# Fitting a nanobody to acyl carrier protein

The nanobody in this study covered a mostly helical surface of a bacterial acyl carrier protein, where hydrophobic patches lay among glutamates and a few basic residues.

Target sequence: MKEYIPKIRAFIFENFLFDAEEDSLQNESSFLEQGIIDSTGVLELVEWLEEEFSITVDDDELIPENLDSVLLLSAYIDRKKQA

Starting nanobody: QVQLVESGGGLVQPGGSLRLSCAASGFDPSRLTPLLMGWFRQAPGQGLEAVAAIVVNDGSTYYADSVKGRFTISRDNSKNTLYLQMNSLRAEDTAVYYCAARVSSRDSPWSVESYWGQGTLVTVSS

Here is the predicted structure of the unmutated complex.
């Protein structure tokens, strides 16, 4: 679980938070509430997740409960890899 | 109306323990889905620090390094209550502690809002 956080943060800063300081994103921060990622950005995130972690994101898993923060993503990846 | 109400704060000596509670009410499951719940704190003259969080979906927990091993977050799903057990308290733990919840709206599935309690003061002092 904690092992995924650095990769997730790197992807977010590279793709959505250009030139931002590392402390500008808390692991608990909502991507949607803070406007870091919109609905189009969610699709890019999902493609990256599937490639980087060798998982499949099913249509019914494409929900904010799984995707809306670094912490939620980390928990989701852990569940998918333990399944 | 979504409401978060903290309780359990107070004055305690170094090395002591406190248990904070956060009672959540007004969650309409037809309209709102809680995603993440957690505790934040703000010491005098400092910014807001995330202390602990729990992922509602699967119960996964996260802690700030400053409290790991001393604090435990838990949630009673049947009572919709969030807890923070604080052991081995130190002077630097003195702060106002806030309960927070991140919630998605079923009417706009990709709209997320945060709800905050009003805070409970924890003072660790001789």
């Amino acid at each position: 679980m904690k092992e995924y956080i650095p990769k997730i943060r790197a992807f977010i800063f590279e793709n959505f938070l250009f030139d931002a300081e590392e402390d500008s994103l808390q692991n608990e921060s909502s991507f949607l509430e803070q406007g870091i990622i919109d609905s189009t950005g969610v699709l890019e995130l999902v493609e990256w997740l599937e490639e980087e972690f060798s998982i499949t994101v099913d249509d019914d898993e494409l929900i904010p409960e799984n995707l809306d923060s670094v912490l939620l993503l980390s928990a989701y990846i852990d569940r998918k890899k333990q399944a | 109306q979504v409401q978060l109400v903290e309780s359990g704060g107070g004055l305690v000596q170094p090395g002591g323990s406190l248990r904070l509670s956060c009672a959540a009410s007004g969650f309409d499951p037809s309209r709102l889905t809680p995603l993440l719940m957690g505790w934040f704190r703000q010491a005098p003259g400092q910014g807001l620090e995330a202390v602990a969080a729990i992922v509602v979906n699967d119960g996964s927990t996260y802690y700030a390094d400053s409290v790991k091993g001393r604090f435990t977050i838990s949630r009673d799903n049947s009572k919709n209550t969030l807890y923070l057990q604080m052991n081995s308290l130190r002077a630097e733990d003195t702060a106002v502690y806030y309960c927070a919840a991140r919630v998605s709206s079923r009417d706009s599935p990709w709209s997320v809002e945060s709800y905050w309690g009003q805070g409970t003061l924890v003072t660790v002092s001789s």

Every structure, gain, loss and tie described here was a computational estimate, not a measurement. Numbering runs sequentially along each chain rather than by an antibody scheme. Each design made changes to the current lead, the best nanobody up to that point.

## The salt bridges

The first design was p.Asp58Ser + p.Arg102Tyr. Binder Asp58, in CDR2, had formed a salt bridge with target Arg79. Binder Arg102, in CDR3, had formed another with target Glu33, while touching Ser30 and hydrogen-bonding to the Glu28 backbone. This design was predicted to bind far more loosely than the start. No reliable complex emerged; losing both bridges may have mattered, but neither change was isolated.

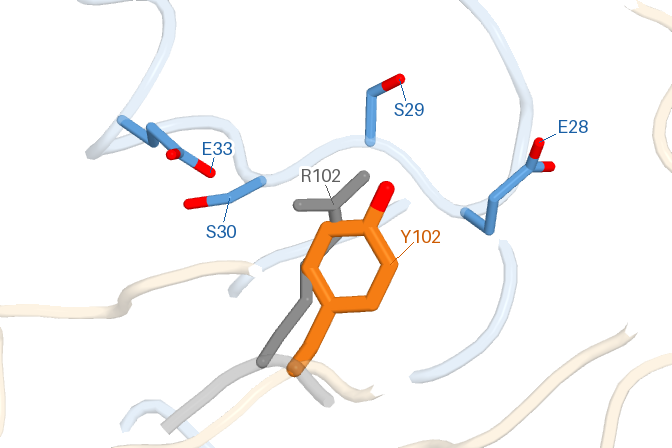
Binder change p.Arg102Tyr, with the old side chain gray, the new one orange, and target Glu28, Ser29, Ser30 and Glu33 blue. Dashes in these pictures mark polar contacts in a single prediction; the text counts only contacts that most of the models share.

In p.Thr33Lys + p.Arg102Gln, the same arginine changed along with CDR1's Thr33, which had rested against target Glu65. Modelled binding was stronger, and this became the current lead. Binder Lys33 formed a salt bridge with target Glu65, while binder Gln102 kept the backbone hydrogen bond but gave up the bridge to target Glu33. Either change could have supplied the gain.

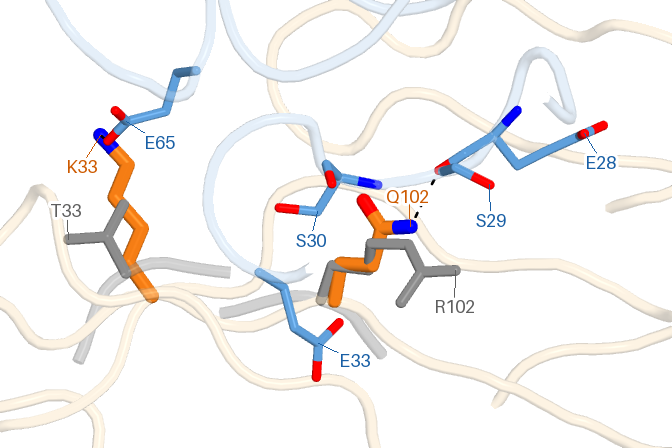
Changes p.Thr33Lys + p.Arg102Gln, with target Glu28, Ser30, Glu33 and Glu65.

## Between target Glu28 and Leu71

The pair p.Ala53Arg + p.Glu113Asn replaced CDR2's Ala53, which had grazed target Glu28 and Leu71, and CDR3's Glu113, which had grazed target Glu33. It produced weaker predicted binding. Binder Arg53 packed against both of its target neighbors, Asn113 stayed peripheral, and binder Tyr62 lost a hydrogen bond to the target's Ala75 backbone. Partly burying a charge may have cost more than the packing returned.

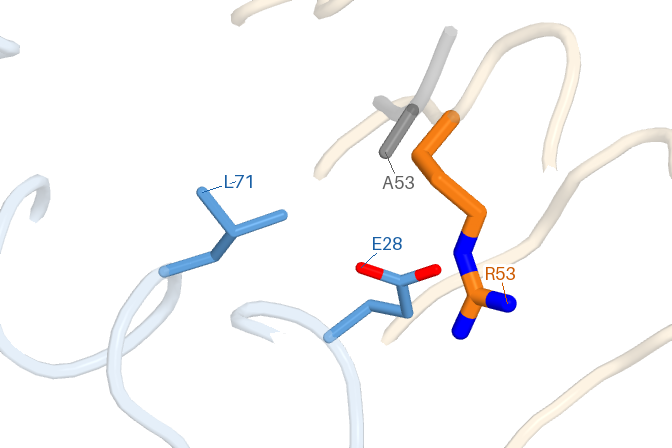
Change p.Ala53Arg, with target Glu28 and Leu71.

Next, p.Ala53Met replaced that lightly engaged alanine alone. The computed verdict was an improvement, and the change joined the current lead. Methionine packed against target Glu28 and Leu71, although binder Gln102 lost contact with target Ser30. A flexible, uncharged side chain probably filled space that alanine had left empty.

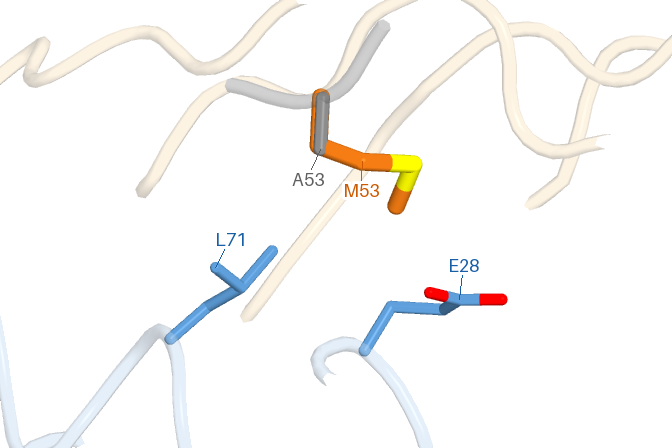
Change p.Ala53Met, with target Glu28 and Leu71.

## Hydrogen bonds and their hydrophobic neighbors

In CDR3, p.Val112Ile + p.Ser114Lys replaced a valine resting on target Leu32 and a serine that hydrogen-bonded to target Glu33 through both backbone and side chain. The design was expected to bind more loosely. Binder Ile112 kept the leucine contact, but Lys114 hardly reached the glutamate, making the lost hydrogen bonds the likelier cause.

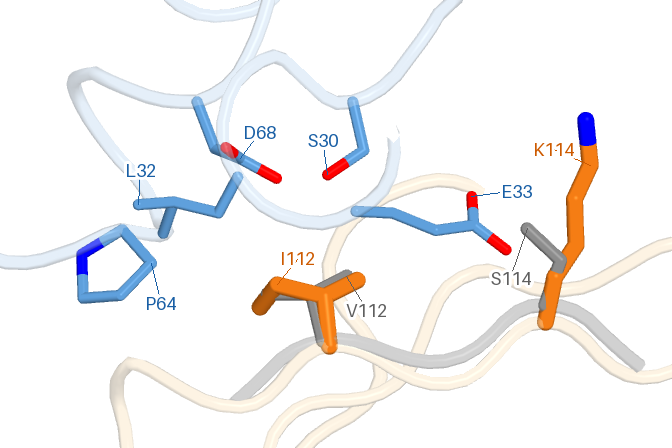
Changes p.Val112Ile + p.Ser114Lys, with target Leu32, Glu33 and Pro64.

The change p.Tyr62Trp replaced a CDR2 tyrosine that touched target Ile5 and Leu71 and hydrogen-bonded to the Leu71 and Ala75 backbones. Predicted binding was about as strong as in the current lead, which kept its tyrosine. Tryptophan retained only the packing against target Leu71, suggesting that a large aromatic surface could make up for those hydrogen bonds.

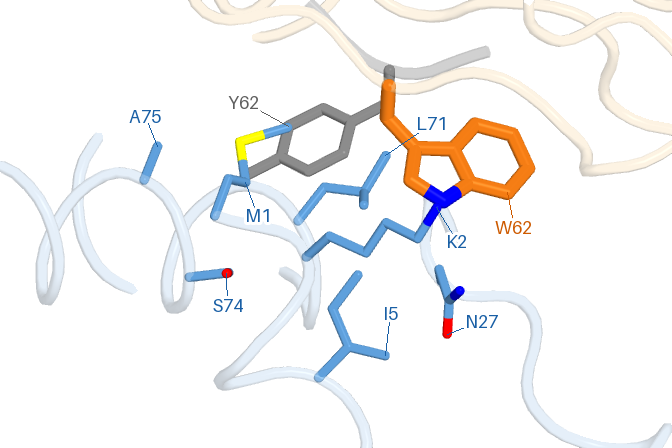
Change p.Tyr62Trp, with target Ile5, Leu71 and Ala75.

With p.Gln102Arg, the original residue replaced a glutamine whose one contact was the hydrogen bond to the target's Glu28 backbone. This produced much weaker computed binding. Arginine kept that bond and regained the contact with target Ser30 and the bridge to Glu33, but binder Tyr62 lost its contact with target Ile5 and its hydrogen bond to Leu71. The longer side chain may have shifted the nanobody, so that restoring a salt bridge came at a cost elsewhere.

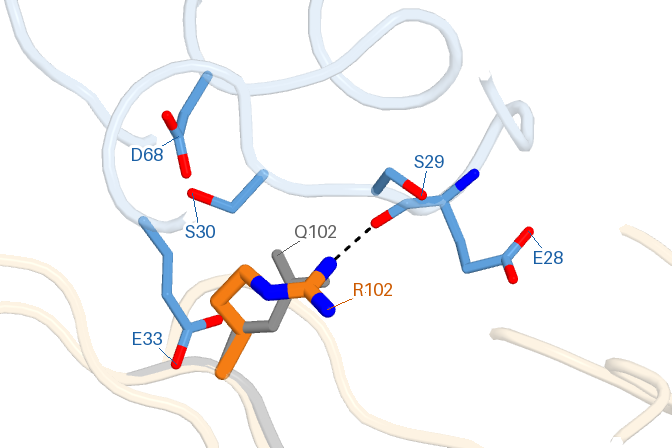
Change p.Gln102Arg, with target Glu28, Ser30 and Glu33.

Before p.Leu36Asn + p.Val55Ile, binder Leu36 had leaned on target Glu28, and binder Val55 on target Leu72 and Ala75. The prediction amounted to a large setback. With no dependable structure, lost packing at position 36 could not be distinguished from crowding at 55.

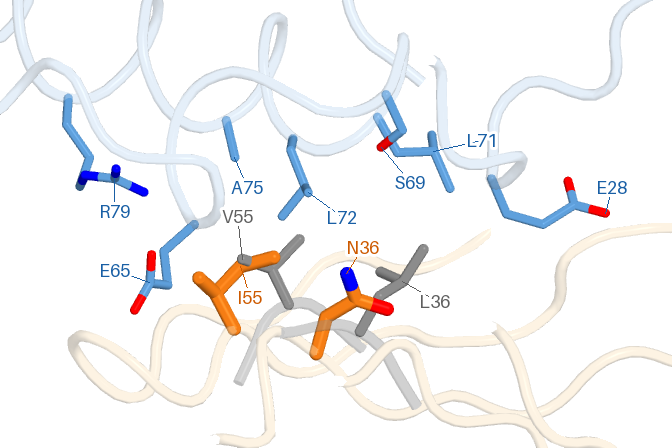
Changes p.Leu36Asn + p.Val55Ile, with target Glu28, Leu72 and Ala75.

The single change p.Ser114Arg replaced the serine holding target Glu33 with two hydrogen bonds. This nanobody was modelled as binding far more loosely. Arginine only skimmed target Glu28, Ser29, Ser30 and Glu33, while binder Gln102 lost its hydrogen bond and Val112 its packing. As with lysine, an opposite charge apparently could not substitute for serine's close fit.

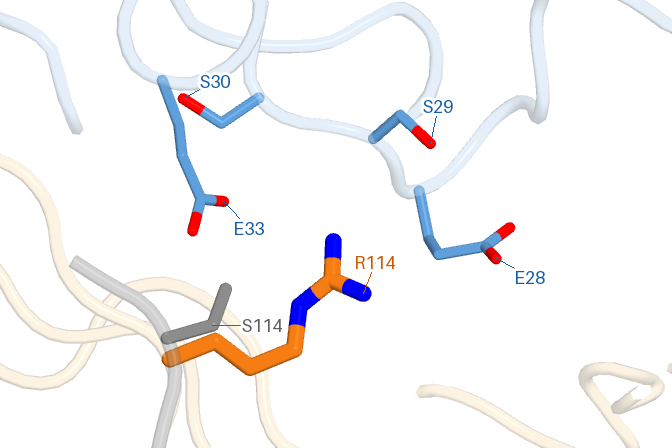
Change p.Ser114Arg, with target Glu28, Ser29, Ser30 and Glu33.

## The CDR2 face and the CDR3 tryptophan

The design p.Val55Ala + p.Tyr62Arg changed two binder residues that together covered target Ile5, Leu71, Leu72 and Ala75. Predicted binding was far weaker than in the current lead. The nanobody could not be placed reliably, perhaps because a smaller residue and a charged one poorly matched this nonpolar patch.

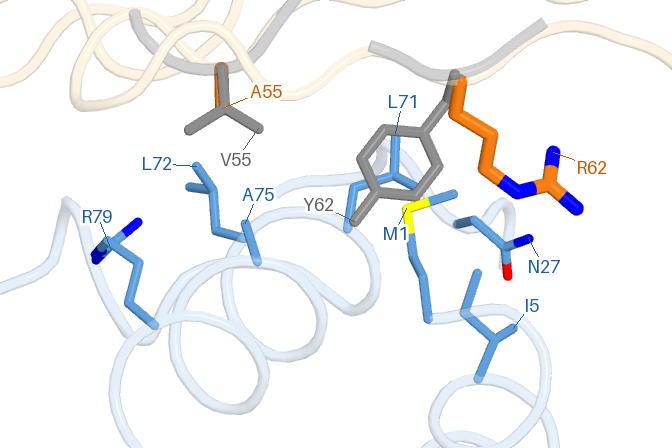
Changes p.Val55Ala + p.Tyr62Arg, with target Ile5, Leu71, Leu72 and Ala75.

In p.Met53Tyr + p.Val112Ser, the outgoing methionine had contacted target Glu28 and Leu71, and the valine target Leu32. The pair gave much weaker computed binding and an uncertain binding geometry. A rigid ring may not have fitted where methionine did, or serine may have left the target's Leu32 uncovered.

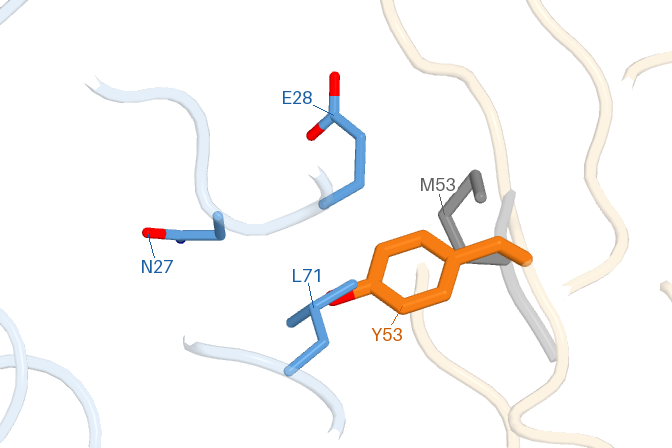
Change p.Met53Tyr laid onto the earlier design's pose, with target Asn27, Glu28 and Leu71.

The change p.Ser60Phe enlarged a CDR2 residue that had only brushed target Ala75. In the modelling, it was a major setback. Phenylalanine packed against target Met1 and Ala75, but binder Tyr62 lost its contact with target Ile5 and its hydrogen bond to Leu71. Crowding was plausible, though those losses alone did not explain the result, since p.Tyr62Trp had tolerated them.

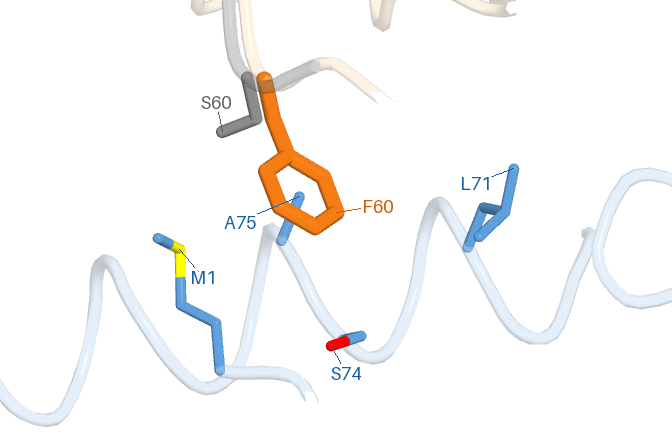
Change p.Ser60Phe, with target Met1, Leu71 and Ala75.

The pair p.Met53Arg + p.Trp110Val replaced the methionine beside target Glu28 and Leu71 and a CDR3 tryptophan nestled among target Leu32, Val42, Leu62, Ile63 and Pro64. The design was predicted to bind much more loosely, and no trustworthy complex resulted. Valine was probably too small for that hydrophobic site, although arginine at binder position 53 had already appeared in a poorer design.

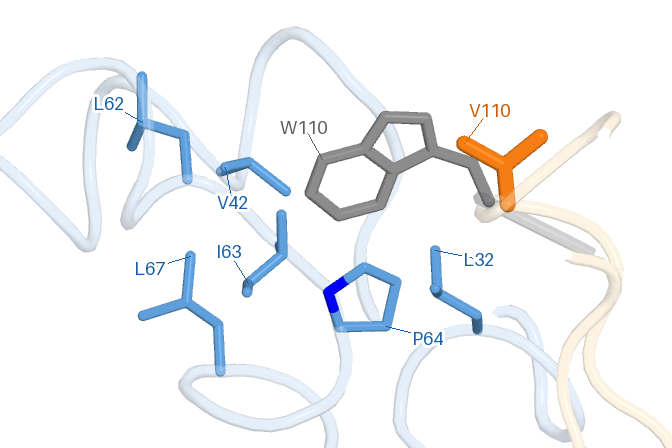
Change p.Trp110Val laid onto the earlier design's pose, with target Leu32, Val42, Leu62, Ile63 and Pro64.

## Along the target from Pro64 to Ala75

Before p.Leu35Phe + p.Pro109Ala, CDR1's Leu35 had lain against target Pro64 and Glu65, while CDR3's Pro109 just reached target Pro64. Modelled binding was weaker than in the current lead. Phenylalanine added target Leu72, and alanine made no steady contact. Binder Trp110 and Val112 gained contacts while Leu36, Val55 and Tyr62 lost some, suggesting an unfavorable shift across the interface.

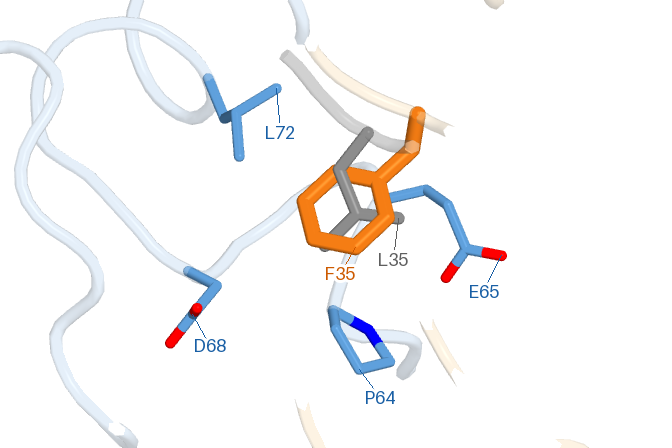
Change p.Leu35Phe, with target Pro64, Glu65 and Leu72.

The change p.Val55Thr placed a hydroxyl where valine had met target Leu72 and Ala75. It left predicted binding essentially unaltered and was not carried forward. Threonine held only target Leu72, and binder Tyr62 slipped off target Ile5. A valine-like shape seemed sufficient here.

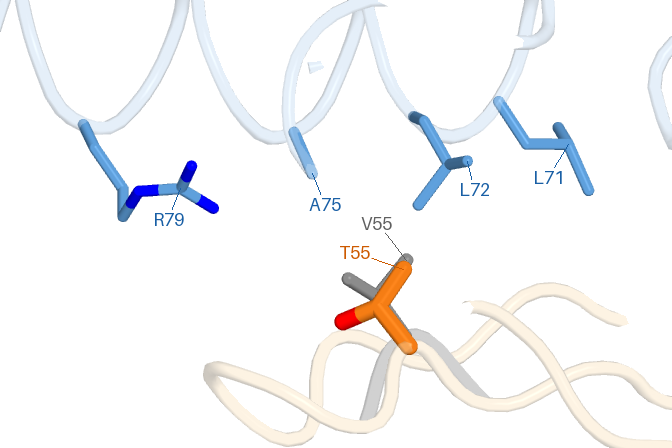
Change p.Val55Thr, with target Leu72 and Ala75.

The design p.Leu35Ile + p.Asn57Ile replaced the leucine on target Pro64 and Glu65 and a CDR2 asparagine that lightly touched target Glu65, Asn66 and Arg79. The computed result was an improvement, making this the current lead. Binder Ile35 kept its predecessor's contacts, and binder Ile57 packed against target Glu65. Framework Asp65 gained a salt bridge with target Lys2, while binder Tyr62 lost target Ile5. Better packing along the glutamate's carbon chain may have helped, but neither change was tested alone.

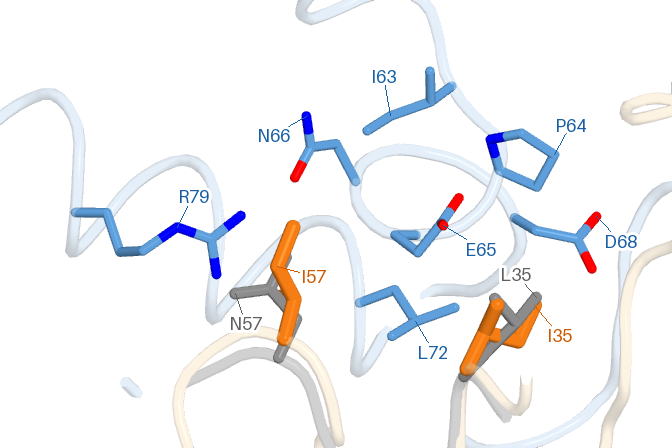
Changes p.Leu35Ile + p.Asn57Ile, with target Pro64, Glu65, Asn66 and Arg79.

In p.Tyr62Glu + p.Val112His, the outgoing tyrosine had touched target Lys2 and Leu71 and hydrogen-bonded to the Ala75 backbone, while the valine had covered target Leu32. This design was expected to bind far more loosely. Glutamate kept the packing without the hydrogen bond, and histidine traded target Leu32 for hydrogen bonds to Ser30 and Asp68. Binder Trp110 gained target Leu67, but the binder's Ile57 contact, Asp65 bridge and Ser114 backbone hydrogen bond disappeared. The new polar contacts apparently did not repay those losses.

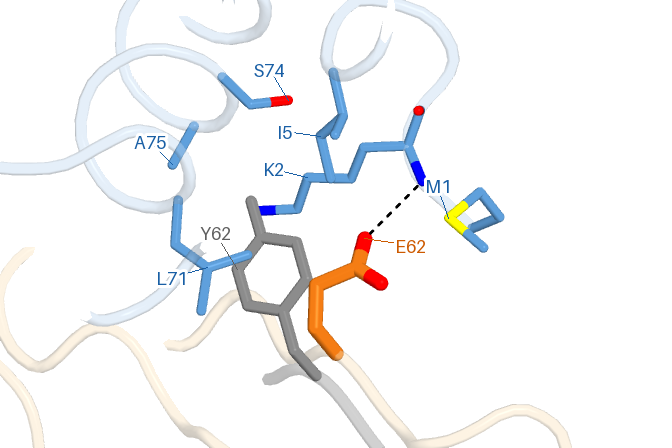
Change p.Tyr62Glu, with target Lys2, Leu71 and Ala75.

## The interface as a whole

The best design carried p.Thr33Lys + p.Leu35Ile + p.Ala53Met + p.Asn57Ile + p.Arg102Gln. It had a confidently modelled interface and was predicted to bind far better than the start.

Its sequence: QVQLVESGGGLVQPGGSLRLSCAASGFDPSRLKPILMGWFRQAPGQGLEAVAMIVVIDGSTYYADSVKGRFTISRDNSKNTLYLQMNSLRAEDTAVYYCAAQVSSRDSPWSVESYWGQGTLVTVSS

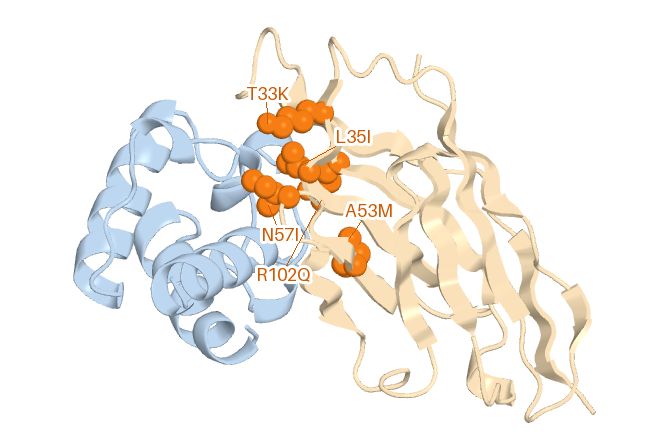
The final complex, with the target pale blue, the binder pale orange and side chains that differ from the start as orange spheres.

The predictions favored a binder that covered both hydrophobic patches, with Trp110 and Val112 around target Leu32, and flexible Met53, a valine-sized residue at 55 and an aromatic at 62 around target Leu71 and Leu72. Around target Glu65, they favored binder Lys33, Ile35 and Ile57, though each arrived in a paired change. They also favored neutral hydrogen-bonding residues, binder Gln102 and Ser114, facing the target's Glu28 backbone and Glu33. Binder Asp58 kept its bridge to target Arg79, but its contribution was never isolated.

The predictions argued against arginine at binder positions 102 and 114 and a bulky ring at 60. Less directly, they disfavored charge at 62, polar residues at 112 and a smaller residue at 110. Even beside this target's glutamates, they rewarded positive charge only where it seemed to fit without disturbing the rest of the interface.